Mutating a minibinder against a Spirochaetia GNAT family acetyltransferase

The starting design is a 67-residue minibinder that lays four strands against a helical stretch and nearby loops of its target, a GNAT family acetyltransferase from Spirochaetia. Nothing here is measured: all structures and effects are predictions.

Target sequence: MDNFNPEPLSIRPFRPEDRNDVRALWKSAGLVRPWNNPDADINRKLRVDPELFLVAVWKEDLVGTVMGGYDGHRGWVNYLATDPEYRNRGIARKLVQHLETELLKRGCPKINLQIREENQEVRAFYEKLGYSVDAAISMGKRMIEDSLSQDIEPKS

Starting binder sequence: MFLKKIRSRAEAEYKIDGKIEIIDLIIRIYIFEDENGNIEVLQYYKYKDKDGNYVNLEPEEIKIRRR

This is the structural model for those sequences.
């Protein structure tokens, strides 16, 4: 932990005033497609453990997010994003570690996440934090369409 | 595709609780290019209030002061 940073980073729950900055950050990180709806994702999250939806703020800039979840069995990491201009400052690590602390308080025994198969950089990031690949197949089913004309899954 | 983020500040007049206040306006501009080559711009305004909280501002009420 580094409390000696002269430009201190603050990690806290999402606030409604962050919405514009969060949408812009997610778009800049390639997490928003024309067919998905980040406002809908935020609105749904605000109804379920919103204190696990964390933002990182440095001065007047929102520089990172992580959307954490706990379903009573596993914790989840979604929407981990950092400002490209603040890379290599440990922001993503601090966000994940803050979320880990909050999940542990809730008795969460294990945290899961999904990584695109080809993304070795993200895999290496999580491995340095103690995560490992589970020997399992991930499966999904779309229950609600956010758009009438589009696949909700991100295109590659 | 994300192209750039512009960070800017300006001194501005803004109505807060019925009074015109002089604020240090924070401006953030995000520039993207869609798959057809069209430019998309997201532009936001905020200021830091007396309690240290950043507050979004409505663009119609902002009067940027000239230097």

The binder's Lys5, Arg7, Arg9 and Arg28 form salt bridges across an acidic patch made of target Glu60, Asp61, Asp83 and Glu85. Binder Phe2, Tyr30, Phe32, Leu42 and Tyr44 cover the target helix from Asn20 to Ser28, where binder Glu40 pairs with target Lys27 and binder Lys46 with target Asp21. Each step mutates the parent, meaning the best binder so far.

1. What do Y54K and N56K do together on strand 4? Result: The variant comes out far behind in the prediction, with no reliable placement on the target. In the parent, Tyr54 rests against target Lys59 and Glu60, and Asn56 hydrogen-bonds to the backbone of target Glu17. Lysines may replace these poorly despite the nearby acids, but their effects cannot be separated. The parent stays.

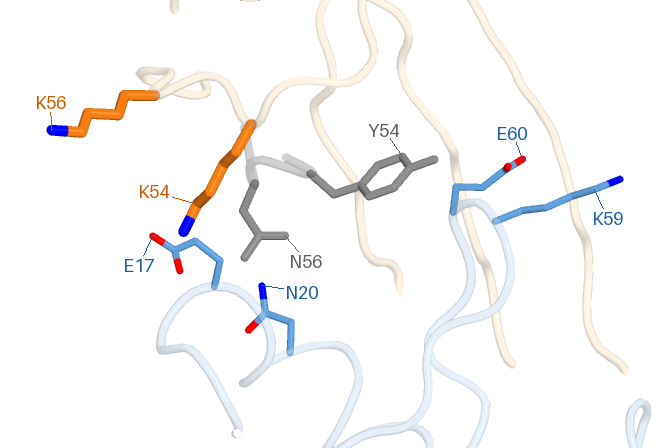
Y54K and N56K, laid onto the parent's pose near target Glu17, Asn20, Lys59 and Glu60, with old side chains gray, new ones orange and target residues blue. The close-ups each come from a single predicted structure, whose polar contacts are dashed; the text counts only contacts that most of the models share.

2. How does Y54F fare at the same strand's tyrosine? Result: The modelled interface is essentially unchanged. Phe54 still lies against target Glu60, though no longer Lys59, and binder Arg7 settles against target Asp61. The hydroxyl seems dispensable, but removing it gains nothing, so Tyr54 remains.

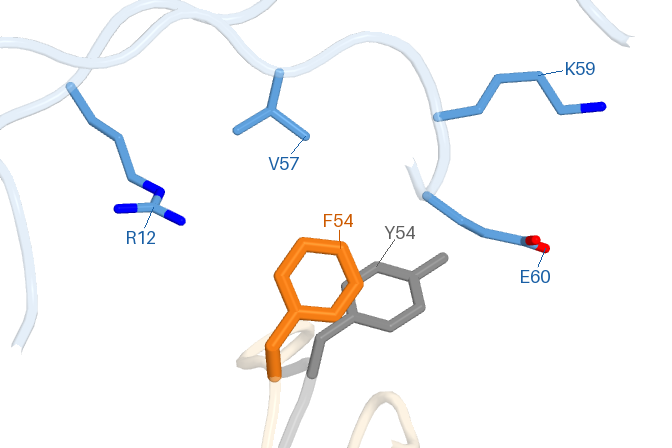
Y54F beside target Arg12, Val57, Lys59 and Glu60.

3. What follows from R9H on strand 1? Result: The modelled interface improves. Arg9's salt bridge to target Glu60 becomes a hydrogen bond from His9. Elsewhere, binder Tyr30 reaches target Ser28, and binder Tyr44 touches and hydrogen-bonds to target Asp21. The shorter side chain may let the sheet sit better on the helix. R9H is carried forward.

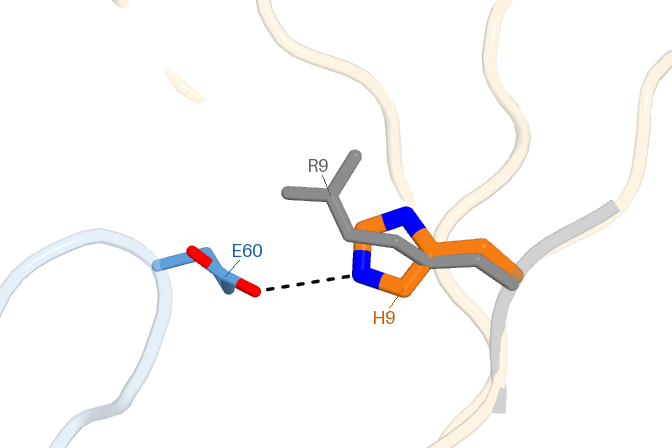
R9H beside target Glu60.

4. Does F32L on strand 2 make a difference? Result: The prediction puts it about level with the parent. Leu32 covers target Lys27 and Ser28 as Phe32 does, but the binder moves. Its Met1 and Phe2 gain helix contacts, while His9 and Arg28 lose target Glu60 and Arg7 loses target Glu85. These changes may cancel out. Phe32 stays.

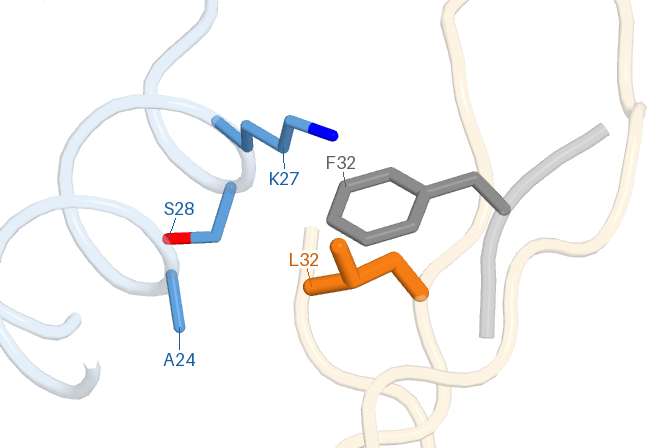
F32L beside target Ala24, Lys27 and Ser28.

5. What is the effect of R7L on strand 1? Result: The modelled interface deteriorates. Arg7 forms salt bridges with target Asp61, Asp83 and Glu85, whereas Leu7 only grazes target Glu60. The binder repositions, gaining contact with target Asp21 but losing the His9 and Arg28 bonds to the Glu60 side chain. The acidic patch probably needs a positive partner here, and Arg7 is kept.

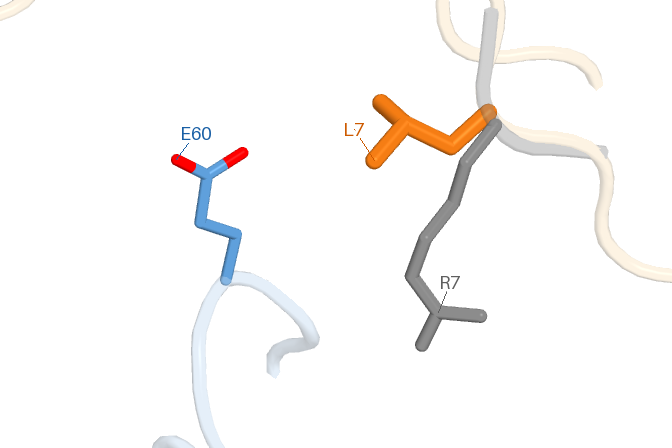
R7L near target Glu60, with the parent laid onto the new pose.

6. How does Y30W on strand 2 compare? Result: It comes out ahead in the prediction. Trp30 keeps Tyr30's contacts with target Ala24 and Ser28 and adds Leu25. Small side chains such as alanine and serine leave room on a helix surface, which the broader indole plausibly fills. This variant becomes the parent.

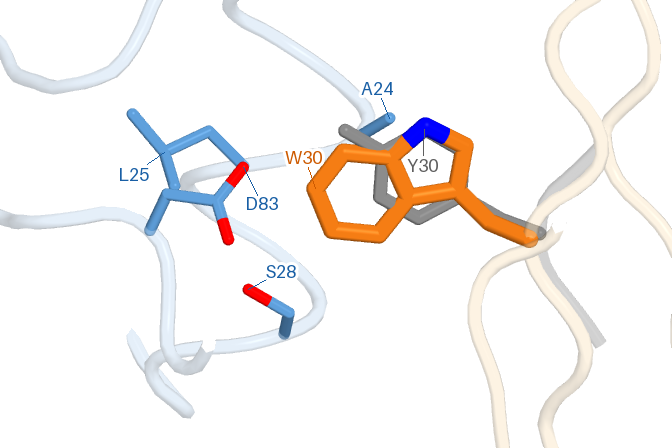
Y30W beside target Ala24, Leu25, Ser28 and Asp83.

7. What does F2T do near the start of strand 1? Result: The variant falls behind in the prediction. In this parent, Phe2 spans target Ser28 and Pro84, while Thr2 merely brushes Ser28. Threonine is probably too small to bridge helix and loop, and a new contact between binder Asn56 and target Glu17 does not compensate. Phe2 remains.

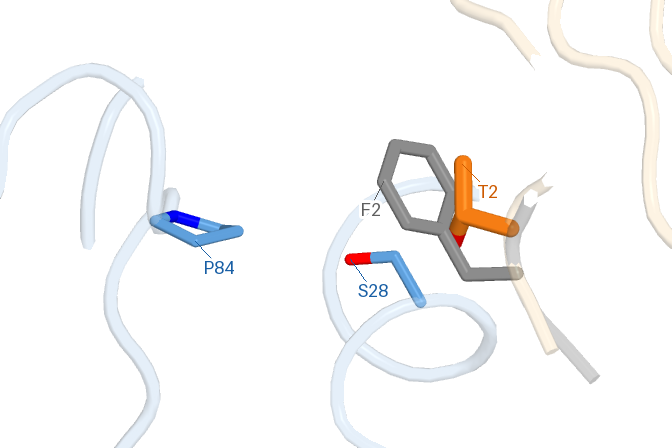
F2T beside target Ser28 and Pro84.

8. And W30F, back on strand 2? Result: The modelled interface deteriorates sharply. Of Trp30's target partners Ala24, Leu25 and Ser28, Phe30 retains only Ala24. The binder slips into another position, where His9, Ile26 and Arg28 lose target Glu60, although other salt bridges form. Tryptophan's breadth, and perhaps the polar group it shares in kind with tyrosine, may steady the sheet. Trp30 stays.

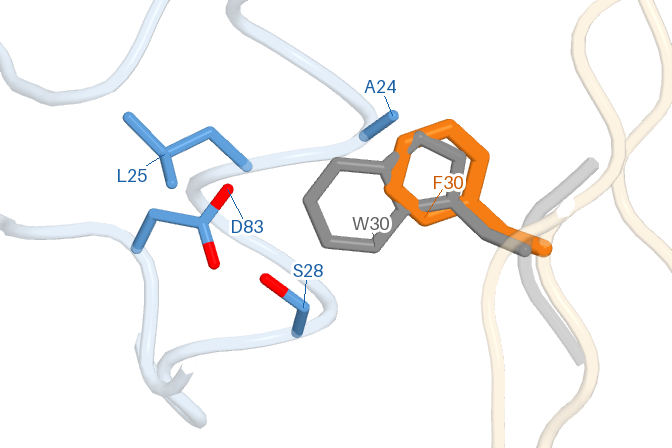
W30F beside target Ala24, Leu25, Ser28 and Asp83.

9. What comes of L42M on strand 3 with L57V in a loop? Result: The pair comes out ahead in the prediction. Leu42 touches target Ala24, and the longer, flexible Met42 also reaches Arg23. Neither leucine nor valine at 57 makes lasting contact. Binder Asn56 nestles against target Glu17, while Tyr54 loses target Lys59. Methionine's reach is a plausible cause, though it is not isolated. Both mutations are carried forward.

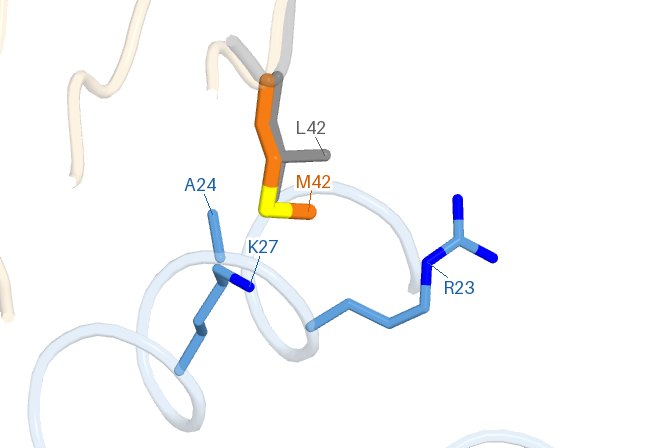
L42M beside target Arg23, Ala24 and Lys27.

10. How do M42L and Y44F fare on strand 3? Result: The modelled interface deteriorates. Leu42 keeps target Ala24 but gives up Arg23. Phe44 lies against target Asn20 and Ala24, without Tyr44's contact and hydrogen bond to Asp21. Shorter reach, the missing hydroxyl or both could be responsible. The parent is retained.

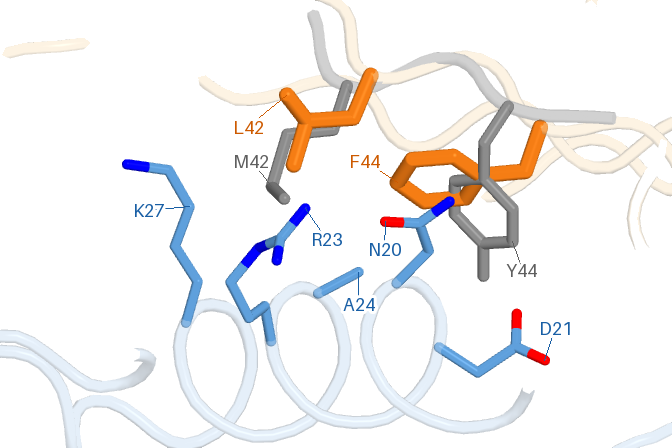
M42L and Y44F beside target Asn20, Asp21, Arg23, Ala24 and Lys27.

11. What happens with K46R on strand 3? Result: The prediction places it behind the parent. Arg46 preserves the salt bridge to target Asp21 but lacks Lys46's hydrogen bond to the backbone of target Glu60. Binder His9 and Ile26 also lose Glu60, and target Glu85 trades binder Arg7 for Lys5. Lysine's compact tip seems to fit better than a broad guanidinium, and Lys46 stays.

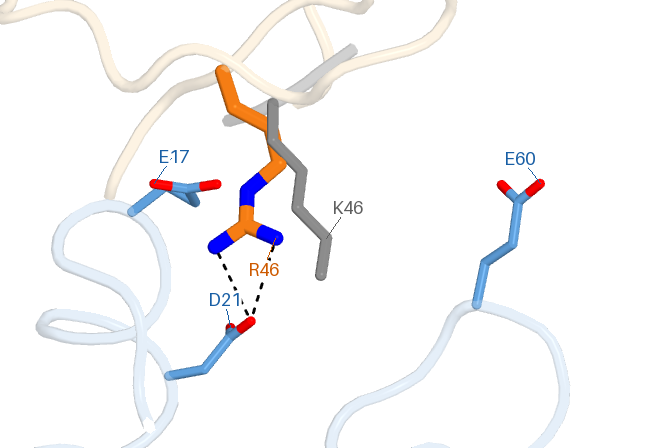
K46R beside target Glu17, Asp21 and Glu60.

12. What about M42K with K46T, both on strand 3? Result: This variant trails far behind in the prediction, and no dependable binding arrangement emerges. Lys42 would put a positive charge near target Arg23, where methionine lies, and Thr46 is probably too short to link target Asp21 and Glu60 as lysine does. Either could contribute, and neither is kept.

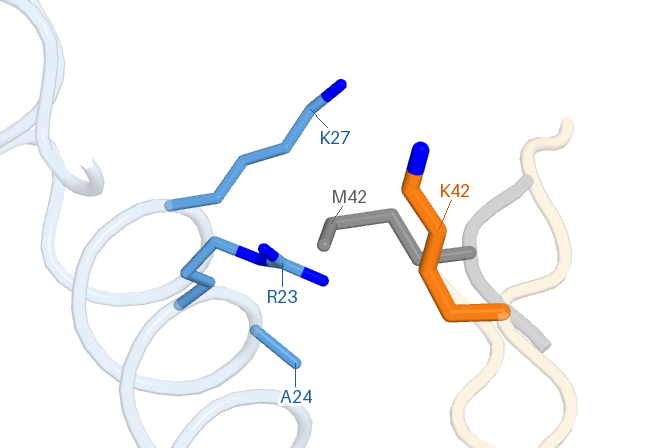
M42K near target Arg23, Ala24 and Lys27.

13. How do F32Y on strand 2 and M42E on strand 3 perform? Result: Together they make the modelled interface deteriorate. Tyr32 retains phenylalanine's contacts with target Lys27 and Ser28. Glu42 keeps target Ala24 and forms a salt bridge with Lys27, but loses Arg23, and binder Asn56 lies less closely against target Glu17. A carboxylate may suit the nonpolar Ala24 poorly, though Tyr32 could also be responsible. The parent stays.

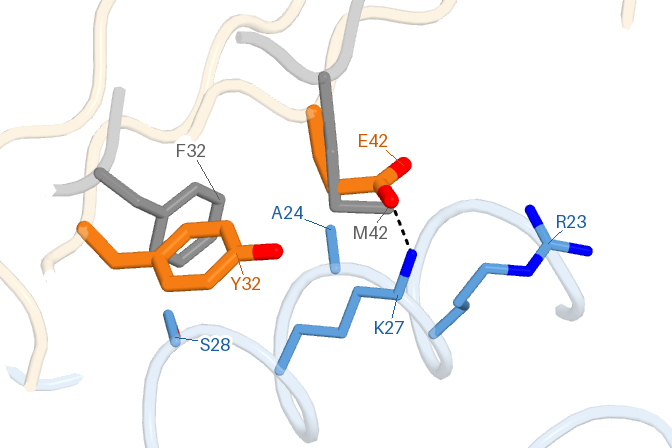
F32Y and M42E beside target Arg23, Ala24, Lys27 and Ser28.

14. What do F2L and F32L do on strands 1 and 2? Result: The modelled interface deteriorates greatly. Leu2 keeps target Pro84 but loses Ser28, while Leu32 still covers Lys27 and Ser28. Binder Ile26 and Lys46 both lose target Glu60. F32L alone is neutral in step 4, which points toward position 2 or the combined loss of rings, although that parent differs. Both phenylalanines remain.

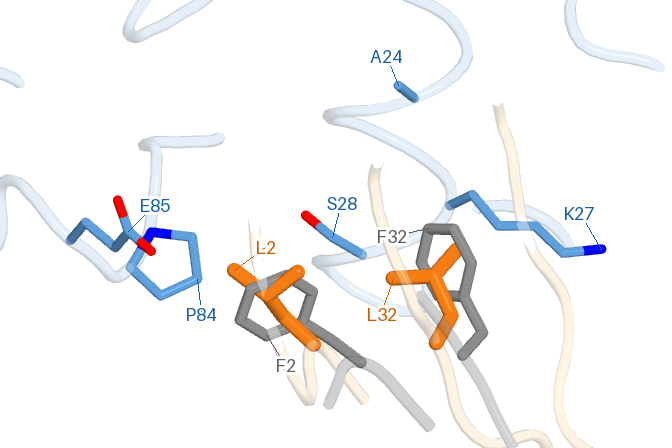
F2L and F32L beside target Ala24, Lys27, Ser28, Pro84 and Glu85.

15. Where does F32V on strand 2 leave the design? Result: It comes out behind in the prediction. Val32 touches target Ser28 but misses Lys27, which phenylalanine, leucine and tyrosine all reach, so it is probably too short. Binder Met42 also loses target Arg23, and a new salt bridge from binder Glu35 to target Arg33 does not make up the difference. Phe32 is kept.

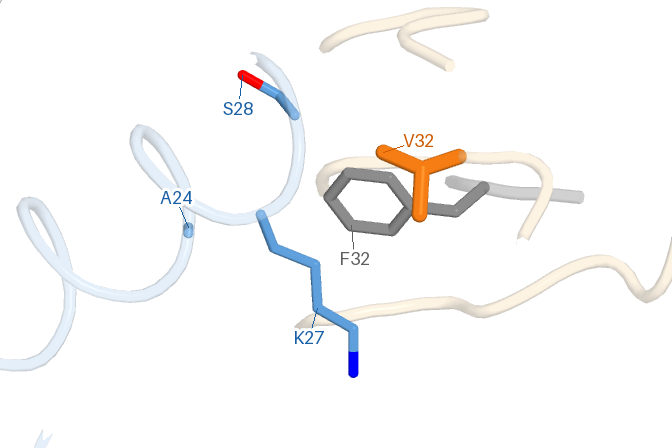
F32V beside target Ala24, Lys27 and Ser28.

16. What follows from H9K on strand 1 with N56K on strand 4? Result: The modelled interface deteriorates. Lys9 replaces histidine's hydrogen bond to target Glu60 with a salt bridge. Lys56 loses asparagine's hold on target Glu17 and only skims Asn20. Steps 1 and 3 make either lysine a plausible cause, and adding positive charge near acids evidently guarantees nothing. The parent stands.

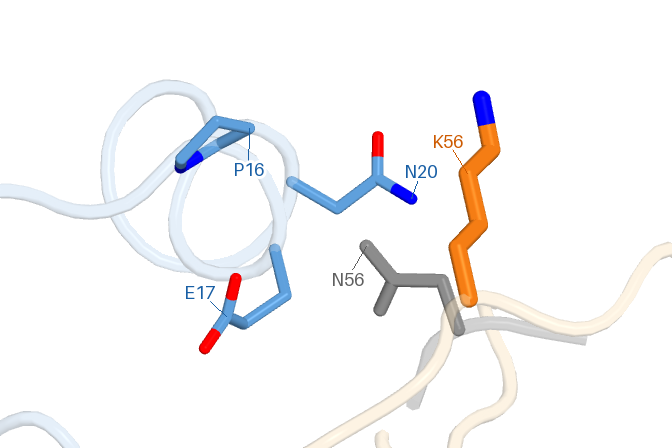
N56K beside target Pro16, Glu17 and Asn20.

17. Does I26V on strand 2 matter? Result: The variant ends up behind in the prediction. Ile26 rests against target Glu60, which Val26, one carbon smaller, hardly reaches. Binder Asn56 also sits less snugly against target Glu17. The extra carbon probably helps enclose the glutamate, so Ile26 stays.

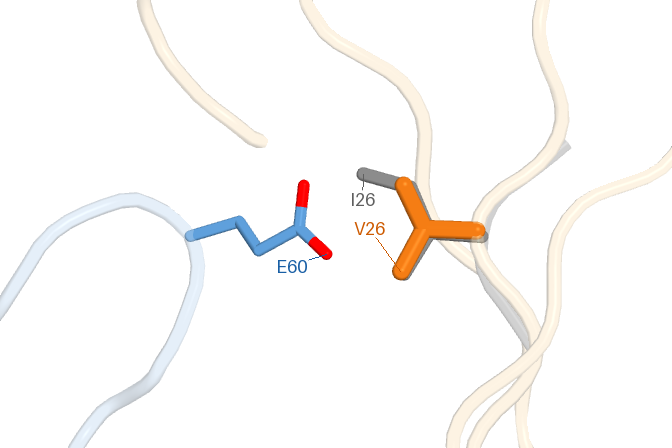
I26V beside target Glu60.

18. How does R7K on strand 1 compare? Result: The modelled interface holds about steady. Lys7 keeps the salt bridge to target Asp61, loses those to Asp83 and Glu85, and hydrogen-bonds to Tyr86, which Arg7 leans against. Taken with step 5, this suggests that positive charge matters more than the exact partners. Arg7 is retained.

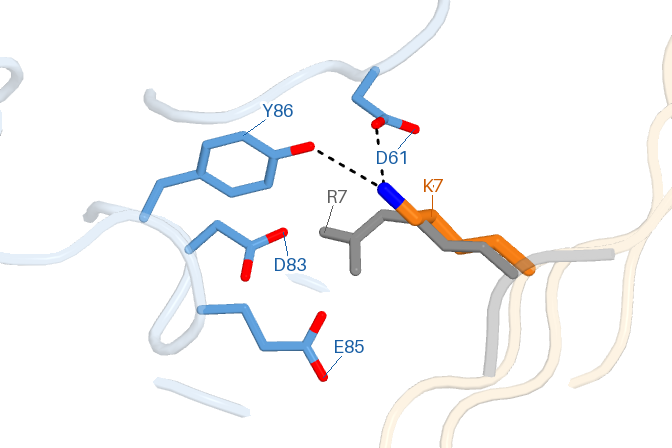
R7K beside target Asp61, Asp83, Glu85 and Tyr86.

The best design overall is the one from step 9, carrying R9H, Y30W, L42M and L57V. It comes out far ahead of the start in the prediction, and its interface is modelled with confidence.

Final binder sequence: MFLKKIRSHAEAEYKIDGKIEIIDLIIRIWIFEDENGNIEVMQYYKYKDKDGNYVNVEPEEIKIRRR

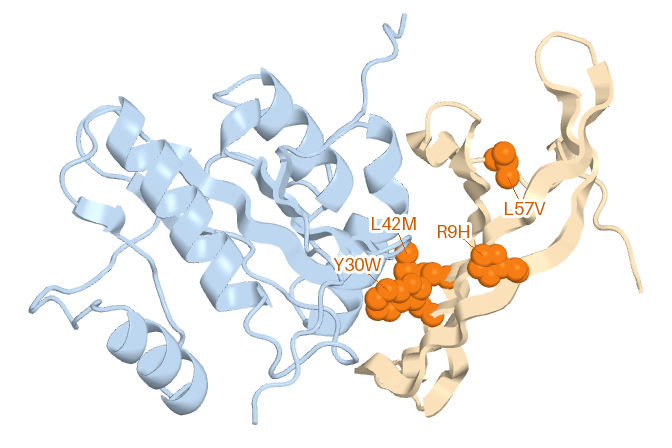
The final complex, with the target pale blue, the binder pale orange and side chains that differ from the start as orange spheres.

Against the target helix, the predictions favor large, mostly nonpolar binder side chains: tryptophan at 30 over Ala24, Leu25 and Ser28, phenylalanine at 2 between Ser28 and Pro84, and phenylalanine or possibly leucine at 32 along Lys27. Methionine at 42, tyrosine at 44 and asparagine at 56 also appear favored, although that evidence comes from paired mutations.

At the target's acidic residues, the predictions favor arginine or lysine at binder position 7, and lysine specifically at 46 to link Asp21 with the Glu60 backbone. Target Glu60 is best surrounded by histidine at 9, isoleucine at 26 and an aromatic ring at 54. Binder Lys5, Arg28 and Glu40 supply further salt bridges but are untested. The predictions argue against small side chains at 2, 26 and 32, phenylalanine at 30, leucine at 7 and, less certainly, charges at 42 or lysine at 56.